Target, a GNAT family N-acetyltransferase: MAEPESCIRRHTALTSDLRSTITEVYAEVRADLLDHPNYRVDVFLERLDRHADEPGWAAVMAYTLEGAAIGYAYANTIGPDDRWWKRMTVPAAPRFTARDTVAVKEIGVTPAHRGVGLARRMHDALLDGRRERYATLMVNPAAGDGKVMRLYEGWGYREIGAVRPGAEAPWLVCMGRSVRMSDTFPLPGSEE

Starting design, a 64-residue minibinder: MKFDDYDYALFMYFFDEYLDDKGKDMSDEDRKELEKLLEGFYKMYNSGTFNPKTFDEIWDFLKK

Predicted structure:
């Protein structure tokens, strides 16, 4: 609990300055992988720009007290007809797909600032005040030898679906939780 | 660095999302055919033969 001071700022539009700052943090977060086709900065920028044009887009940035950007996360609203749901190989139950849901699409913390709960703080700030009933994210179940999925489980996420994105590809897991922790997560047979 | 199975999964996942915008009118048959072309692209990319900076460059390459 004794950790460096940091602050978190929320944004609802991708300004040129924010875009530049997110990109710099991304490059530090992924510094070891920037030659990899999935992680090239320009590949990230393409999807950042597309995501920022989606309804309900919001981002949070974490800063040190000295003003250095050290983390980012962002989410946008997805509707029932979104490709997010249509791509599922193991579909999510209609209770998750029938209304707008917030999809958390990126969470990144620079290596020097990991392991102190900053990702959880950014995630909570990202969901704060949202009106959607559920939040969802996609996870590589093997990331960090399973530690990443266990982290999301500790935040209240449970598996709600899965996607096999290509022929013979391993599964990615779609997880969901209530946006507000006071809401109960639906149990099998809880709907009429 | 060479692609493992999860790098392939993430690439296909990200490219499918990219296609939601670029290829929204694409038929299921055309998507399946494109999926096979993307597998071949991975072999070229993994070998260092083709190094696009963006998914737009991949799309332009594959549609030719």
């Amino acid at each position: 609990m004794a950790e460096p001071e940091s602050c978190i700022r929320r944004h609802t539009a991708l300004t040129s300055d924010l875009r530049s700052t997110i990109t710099e943090v991304y490059a530090e977060v992924r510094a070891d992988l920037l030659d990899h086709p999935n992680y090239r900065v320009d590949v990230f920028l393409e999807r950042l720009d597309r995501h920022a044009d989606e309804p309900g887009w919001a981002a949070v940035m974490a800063y040190t007290l000295e003003g250095a950007a050290i983390g980012y996360a962002y989410a946008n609203t997805i509707g029932p007809d979104d490709r997010w749901w249509k791509r599922m190989t193991v579909p999510a139950a209609p209770r998750f797909t029938a209304r707008d849901t917030v999809a958390v699409k990126e969470i990144g913390v620079t290596p020097a600032h990991r392991g102190v709960g900053l990702a959880r703080r950014m995630h909570d700030a990202l969901l704060d005040g949202r009106r959607e009933r559920y939040a969802t994210l996609m996870v590589n179940p093997a990331a960090g030898d399973g530690k990443v999925m266990r982290l999301y489980e500790g935040w209240g996420y449970r598996e709600i679906g899965a996607v096999r994105p290509g022929a013979e590809a391993p599964w990615l897991v779609c997880m969901g939780r209530s946006v507000r922790m006071s809401d109960t997560f639906p149990l099998p047979g809880s709907e009429e | 660095m060479k692609f493992d199975d999860y790098d392939y999964a993430l690439f296909m996942y990200f490219f499918d999302e990219y296609l939601d915008d670029k290829g929204k009118d694409m038929s299921d048959e055309d998507r399946k055919e494109l999926e096979k072309l993307l597998e071949g692209f991975y072999k070229m990319y993994n070998s260092g033969t083709f190094n696009p900076k963006t998914f737009d460059e991949i799309w332009d390459f594959l549609k030719k």

The site combines charged target helices, carrying Glu46, Arg50, Arg83 and Arg87, with loops around Pro37, Pro141 and Pro165. The binder has three helices, and helix 1 initially makes most of the contacts. Every structure and every verdict on binding here comes from computation rather than measurement.

Problem: Should we expect Glu17Leu to boost binding?

Solution: No, expect a steep decline. Binder Glu17, in helix 1, forms a salt bridge with target Arg50 and a hydrogen bond with target His51. Leucine's hydrocarbon side chain can make neither, which probably explains why no reliable complex emerges.

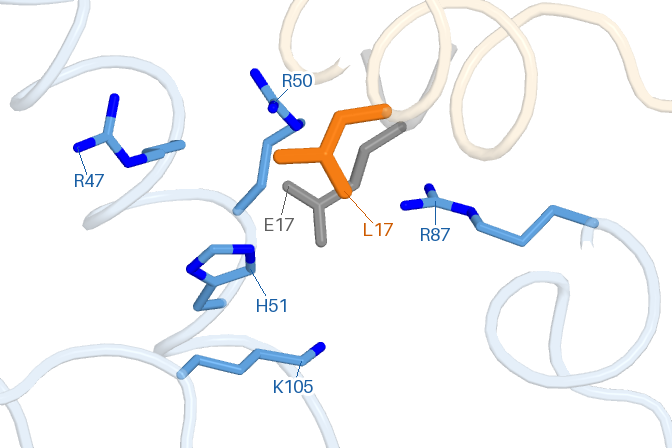
Glu17Leu is laid onto the parent pose, with the old side chain gray, the new one orange, and target residues including Arg50 and His51 blue. These views use one predicted model apiece and draw its polar contacts as dashes; a bond that most other predictions lack is treated as absent in the text.

Problem: Is binding increased, decreased or unchanged by Arg31Ile?

Solution: Greatly decreased, in the prediction. Binder Arg31, in helix 2, lies near target Arg83. Isoleucine removes that possible repulsion, yet the candidate cannot be placed with confidence. The contacts do not explain why.

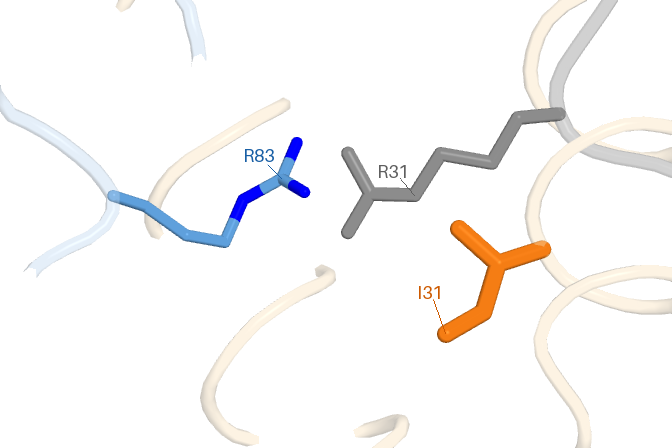
Arg31Ile is shown beside target Arg83.

Problem: Can Ala9Phe + Glu35Pro + Phe55Leu out-bind the parent sequence, the best design so far?

Solution: No, it is predicted to fall far short. Binder Ala9 nestles against target Pro165 and Pro170, binder Glu35 only grazes that loop, and binder Phe55 rests on target Val43. The new pose is uncertain. Crowding at position 9 or a proline disrupting helix 2 could be responsible, but neither is tested alone.

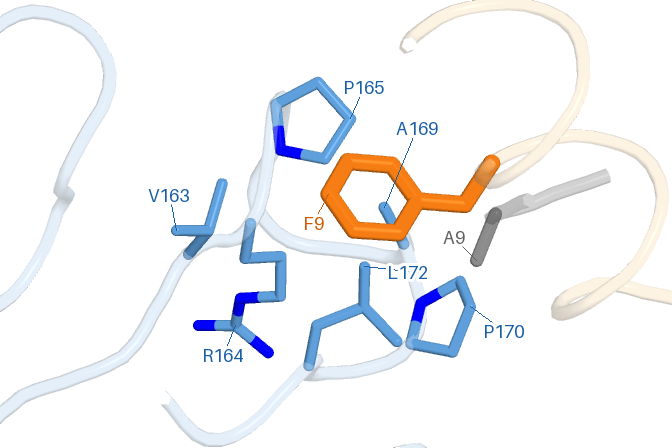
Ala9Phe is shown near target Pro165, Pro170 and Leu172.

Problem: Should we expect Tyr6Ser to strengthen binding?

Solution: No, expect essentially no change. Binder Tyr6, in helix 1, lies against target Asn140, Pro141, Ala142, Pro170 and Leu172. Serine trades that packing for a hydrogen bond to Asn140, which may compensate. The parent sequence keeps tyrosine.

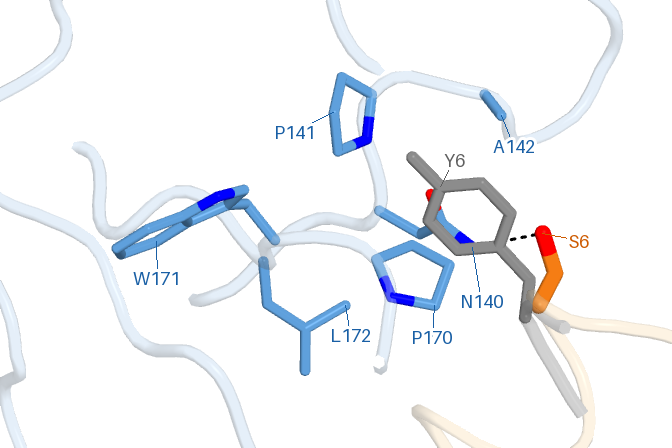
Tyr6Ser is shown with target Asn140, Pro141 and Pro170.

Problem: How should we classify the effect of Glu17Tyr on binding?

Solution: As a large predicted decrease, with no dependable pose. Tyrosine can form hydrogen bonds but, like leucine, offers target Arg50 no negative charge. Together, these candidates suggest that the carboxylate matters.

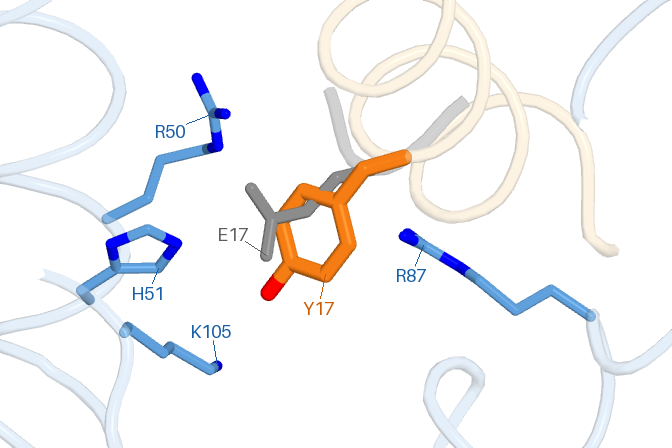
Glu17Tyr is overlaid on the parent pose near target Arg50 and His51.

Problem: Can Met12Leu + Asp20Pro + Asp21Gly bind better than the parent sequence?

Solution: No, modelled binding is far weaker. Binder Met12 touches target Pro165 and Gly166, binder Asp20 meets target Arg83, and binder Asp21 brushes target Arg50. No convincing complex forms after the mutations. Proline and glycine may destabilize helix 1, though the three effects cannot be separated.

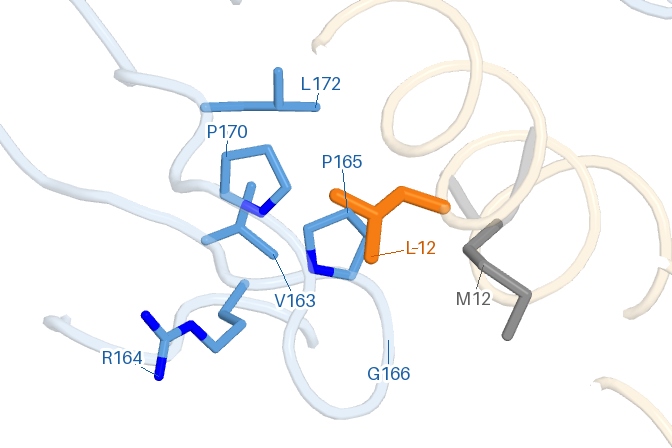
Met12Leu is overlaid on the parent pose beside target Pro165 and Gly166.

Problem: Is Tyr18Ala likely to boost binding?

Solution: Yes, a large boost is predicted. Binder Tyr18, in helix 1, leans on target Arg50, whereas alanine only skims target Glu46 and Arg50. The binder shifts: its Glu17 now packs against Arg50, its Tyr13 gains a backbone hydrogen bond with target Arg87, and some contacts from helices 2 and 3 disappear. Removing the bulky ring may let helix 1 seat better. Ala18 joins the parent sequence.

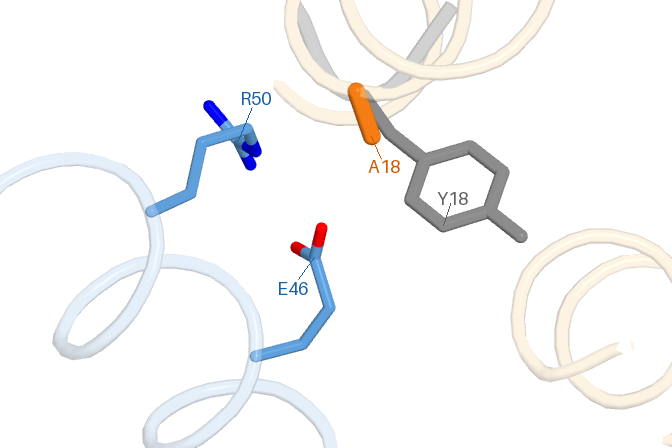
Tyr18Ala is shown with target Glu46 and Arg50.

Problem: Does Phe11Ala leave binding increased, decreased or unchanged?

Solution: Sharply decreased, by computation, and the pose becomes unreliable. Binder Phe11 has only a glancing contact with target Asn38, so the interface offers little explanation. The ring might support the binder's own fold in this sequence.

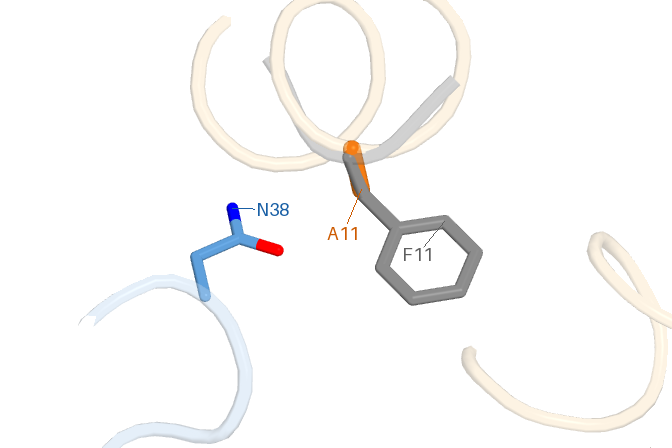
Phe11Ala is shown beside target Asn38.

Problem: Can the Glu17Lys candidate out-bind the parent sequence?

Solution: No, it is predicted to trail far behind. Binder Glu17 now forms salt bridges with both target Arg50 and Arg87. Lysine would bring a positive charge to these arginines, and repulsion plausibly contributes to the lack of a credible pose.

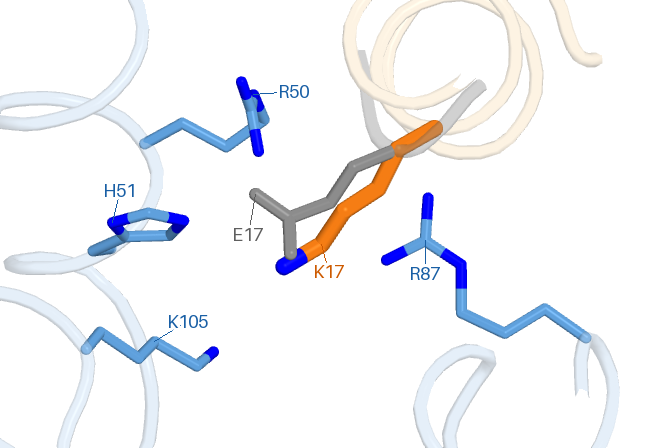
Glu17Lys is overlaid on the parent pose among target Arg50, His51 and Arg87.

Problem: Should we expect tighter binding from Tyr13Ala?

Solution: No, expect a large decline. Binder Tyr13, in helix 1, hydrogen-bonds to target Arg87 and packs against it and target Met138, Pro165 and Leu172. Alanine reaches only Pro165. The pose shifts and binder Asp16 and Glu17 lose their salt bridges to Arg87, suggesting that the ring also positions its neighbours.

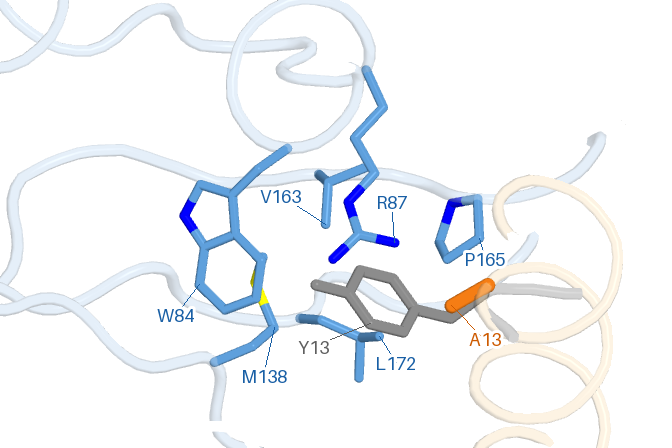
Tyr13Ala is shown with target Arg87, Met138, Pro165 and Leu172.

Problem: Does Asn46Lys increase binding, decrease it or leave it unchanged?

Solution: Predicted binding increases. Binder Asn46, in helix 2, has no consistent partner on the target. The longer, positive lysine forms a salt bridge with target Glu168, the likely source of the gain. Lys46 is carried forward.

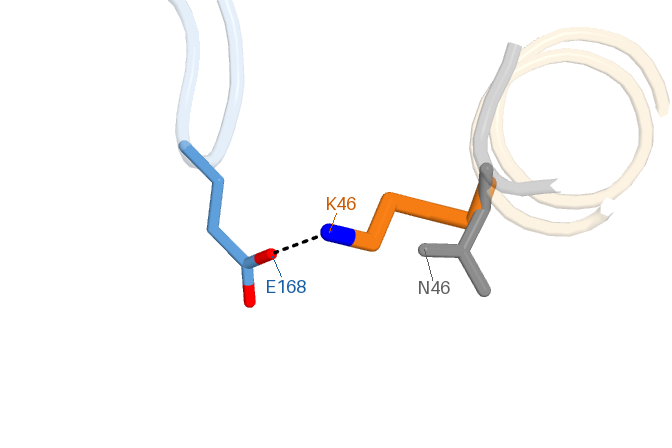
Asn46Lys is shown beside target Glu168.

Problem: Can Tyr6Phe + Phe11Ala + Pro52Glu beat the parent sequence?

Solution: No, computed binding falls far short, with no trustworthy pose. In the parent sequence, Tyr6 packs around target Pro141, Phe11 grazes target Asn38, and Pro52, in helix 3, makes no lasting contact. The earlier Phe11Ala result makes it a suspect, but this candidate cannot assign blame.

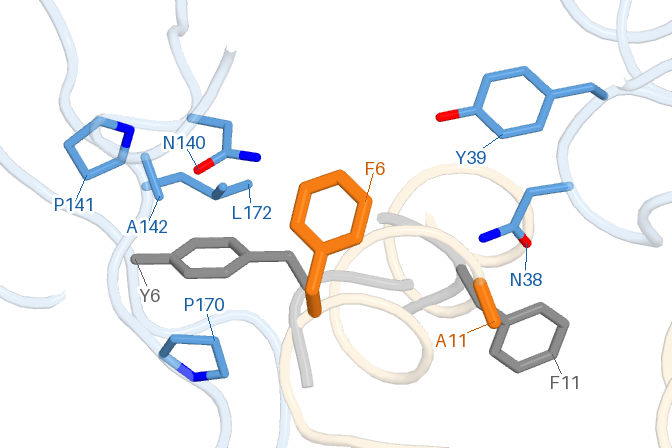
Tyr6Phe and Phe11Ala are overlaid on the parent pose near target Asn38, Pro141 and Pro170.

Problem: Should we expect a boost from Asp7Ser + Met12Phe + Asp16Glu?

Solution: No, expect much weaker binding. Binder Asp7 hydrogen-bonds to target His36 and Asn38, binder Met12 lies on target Pro165 and Gly166, and binder Asp16 pairs with target Arg83. Resizing all three side chains may spoil the fit of helix 1, but the new placement is too uncertain to tell.

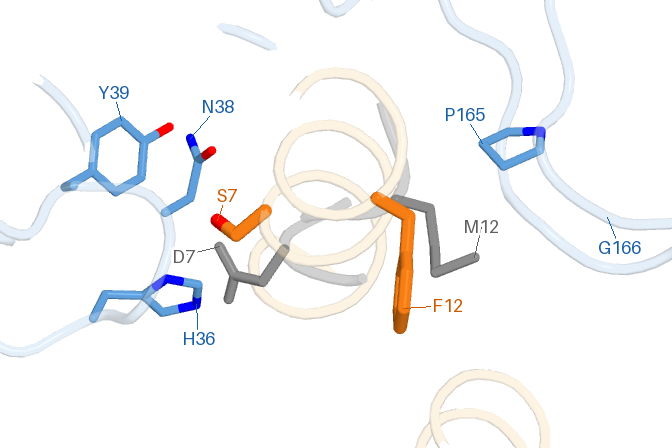
Asp7Ser and Met12Phe are shown with target His36, Asn38 and Pro165.

Problem: How should we classify the effect of Tyr6Phe + Phe11Ala + Trp59Phe?

Solution: As an increase in predicted binding. Binder Phe6 keeps tyrosine's packing partners, and binder Ala11 still grazes target Asn38. In helix 3, binder Phe59 retains tryptophan's contacts with target Val43 and Glu46 and adds target Asp42. The smaller ring may fit better, though no mutation earns sole credit. The cost of Ala11 apparently depends on the surrounding sequence. All three are carried forward.

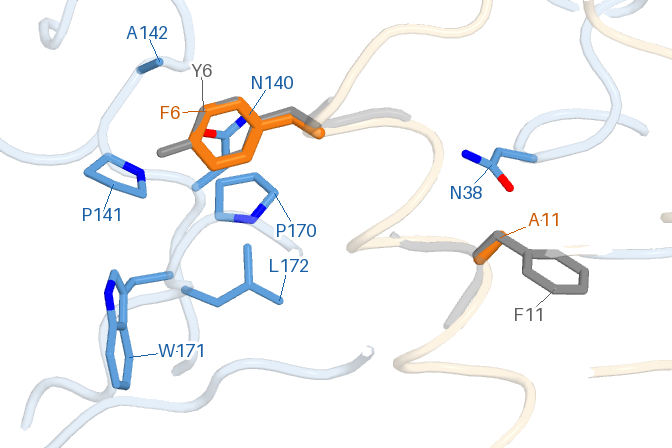
Tyr6Phe and Phe11Ala are shown with target Asn38, Pro141 and Pro170.

Problem: Can Asp56Phe out-bind this new parent sequence?

Solution: No, it is predicted to fall far short. Binder Asp56, in helix 3, forms a salt bridge with target Arg40. Phenylalanine instead rests against target Pro37 and Arg40, and the binder shifts. Packing seems a poor substitute for the charge pair.

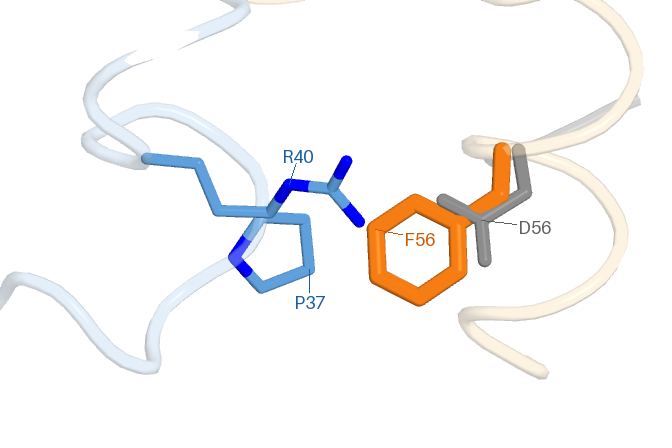
Asp56Phe is shown with target Pro37 and Arg40.

Problem: Should we expect Pro52Glu to improve binding?

Solution: No, expect a steep drop. Binder Pro52 has no steady partner, while glutamate gains contact with target Pro37 and a salt bridge to target Arg40. These gains do not explain the loss; perhaps proline's rigidity shapes helix 3. This mutation may also have hurt the earlier triple that contains it.

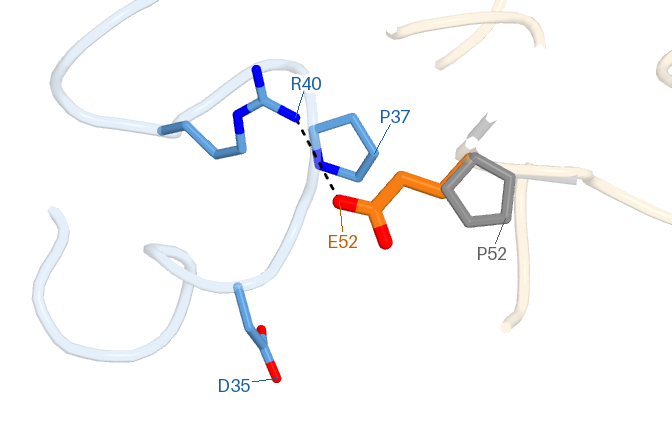
Pro52Glu is shown with target Asp35, Pro37 and Arg40.

Problem: Is binding increased, decreased or unchanged with Asp16Arg?

Solution: Strongly decreased, according to the prediction. Binder Asp16, in helix 1, forms salt bridges with target Arg83 and Arg87. Reversing its charge probably turns attraction into repulsion, and no well-defined complex remains.

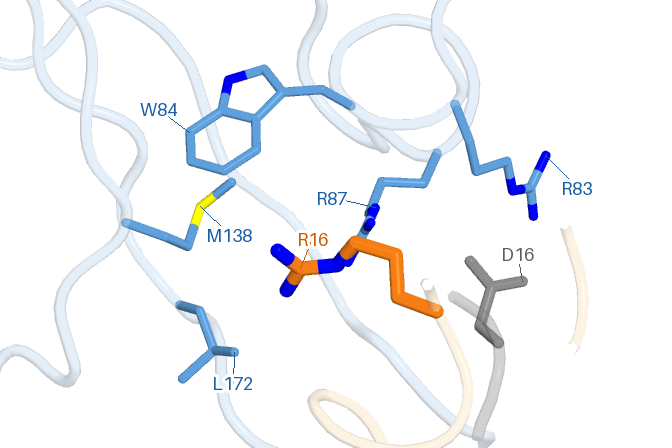
Asp16Arg is overlaid on the parent pose near target Arg83, Trp84 and Arg87.

Problem: Can the Asp56Tyr candidate out-bind the parent sequence?

Solution: No, its modelled binding falls short. Tyrosine packs against target Pro37 and Arg40 and replaces the salt bridge to Arg40 with a hydrogen bond, while binder Asp16 loses its bridge to target Arg87. The hydrogen bond may explain why the loss is milder than with phenylalanine.

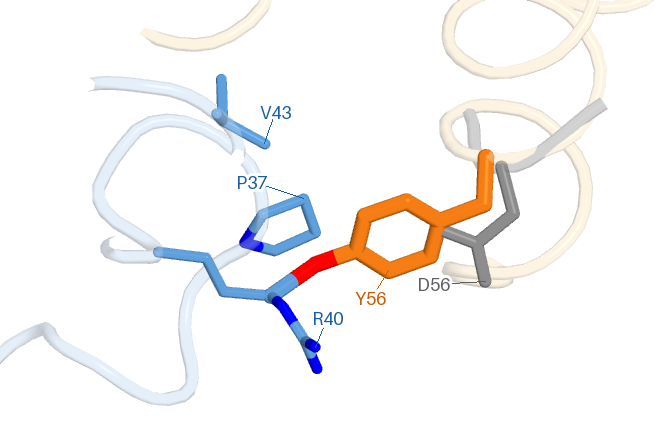
Asp56Tyr is shown with target Pro37, Arg40 and Val43.

The best design carries Tyr6Phe + Phe11Ala + Tyr18Ala + Asn46Lys + Trp59Phe. Its interface is modelled with confidence, and its predicted binding is far better than at the start.

Final sequence: MKFDDFDYALAMYFFDEALDDKGKDMSDEDRKELEKLLEGFYKMYKSGTFNPKTFDEIFDFLKK

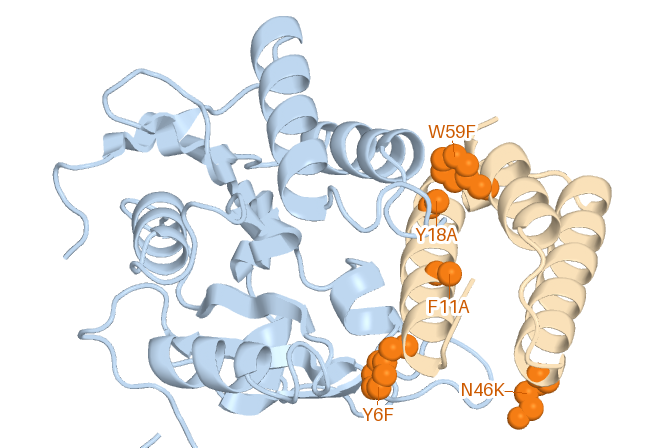
The final complex shows the target in pale blue, the binder in pale orange, and side chains that differ from the start as orange spheres.

What does this target want? The predictions favor a helix 1 that presents acids at binder positions 16 and 17 to target Arg50, Arg83 and Arg87, with tyrosine at 13 supplying both packing and a hydrogen bond. They favor a small side chain at 18, while position 6 accepts an aromatic ring or a hydrogen-bonding serine. On the other helices, they favor lysine at 46 facing target Glu168, aspartate at 56 facing target Arg40, and proline over glutamate at 52. Binder Phe6, Ala11 and Phe59 are supported only as a group.

The predictions disfavor removing the charge at binder positions 17 or 56, reversing it at 16 or 17, trimming Tyr13, and making Arg31Ile or Phe11Ala alone. New prolines within helices also look risky, although they appear only alongside other mutations.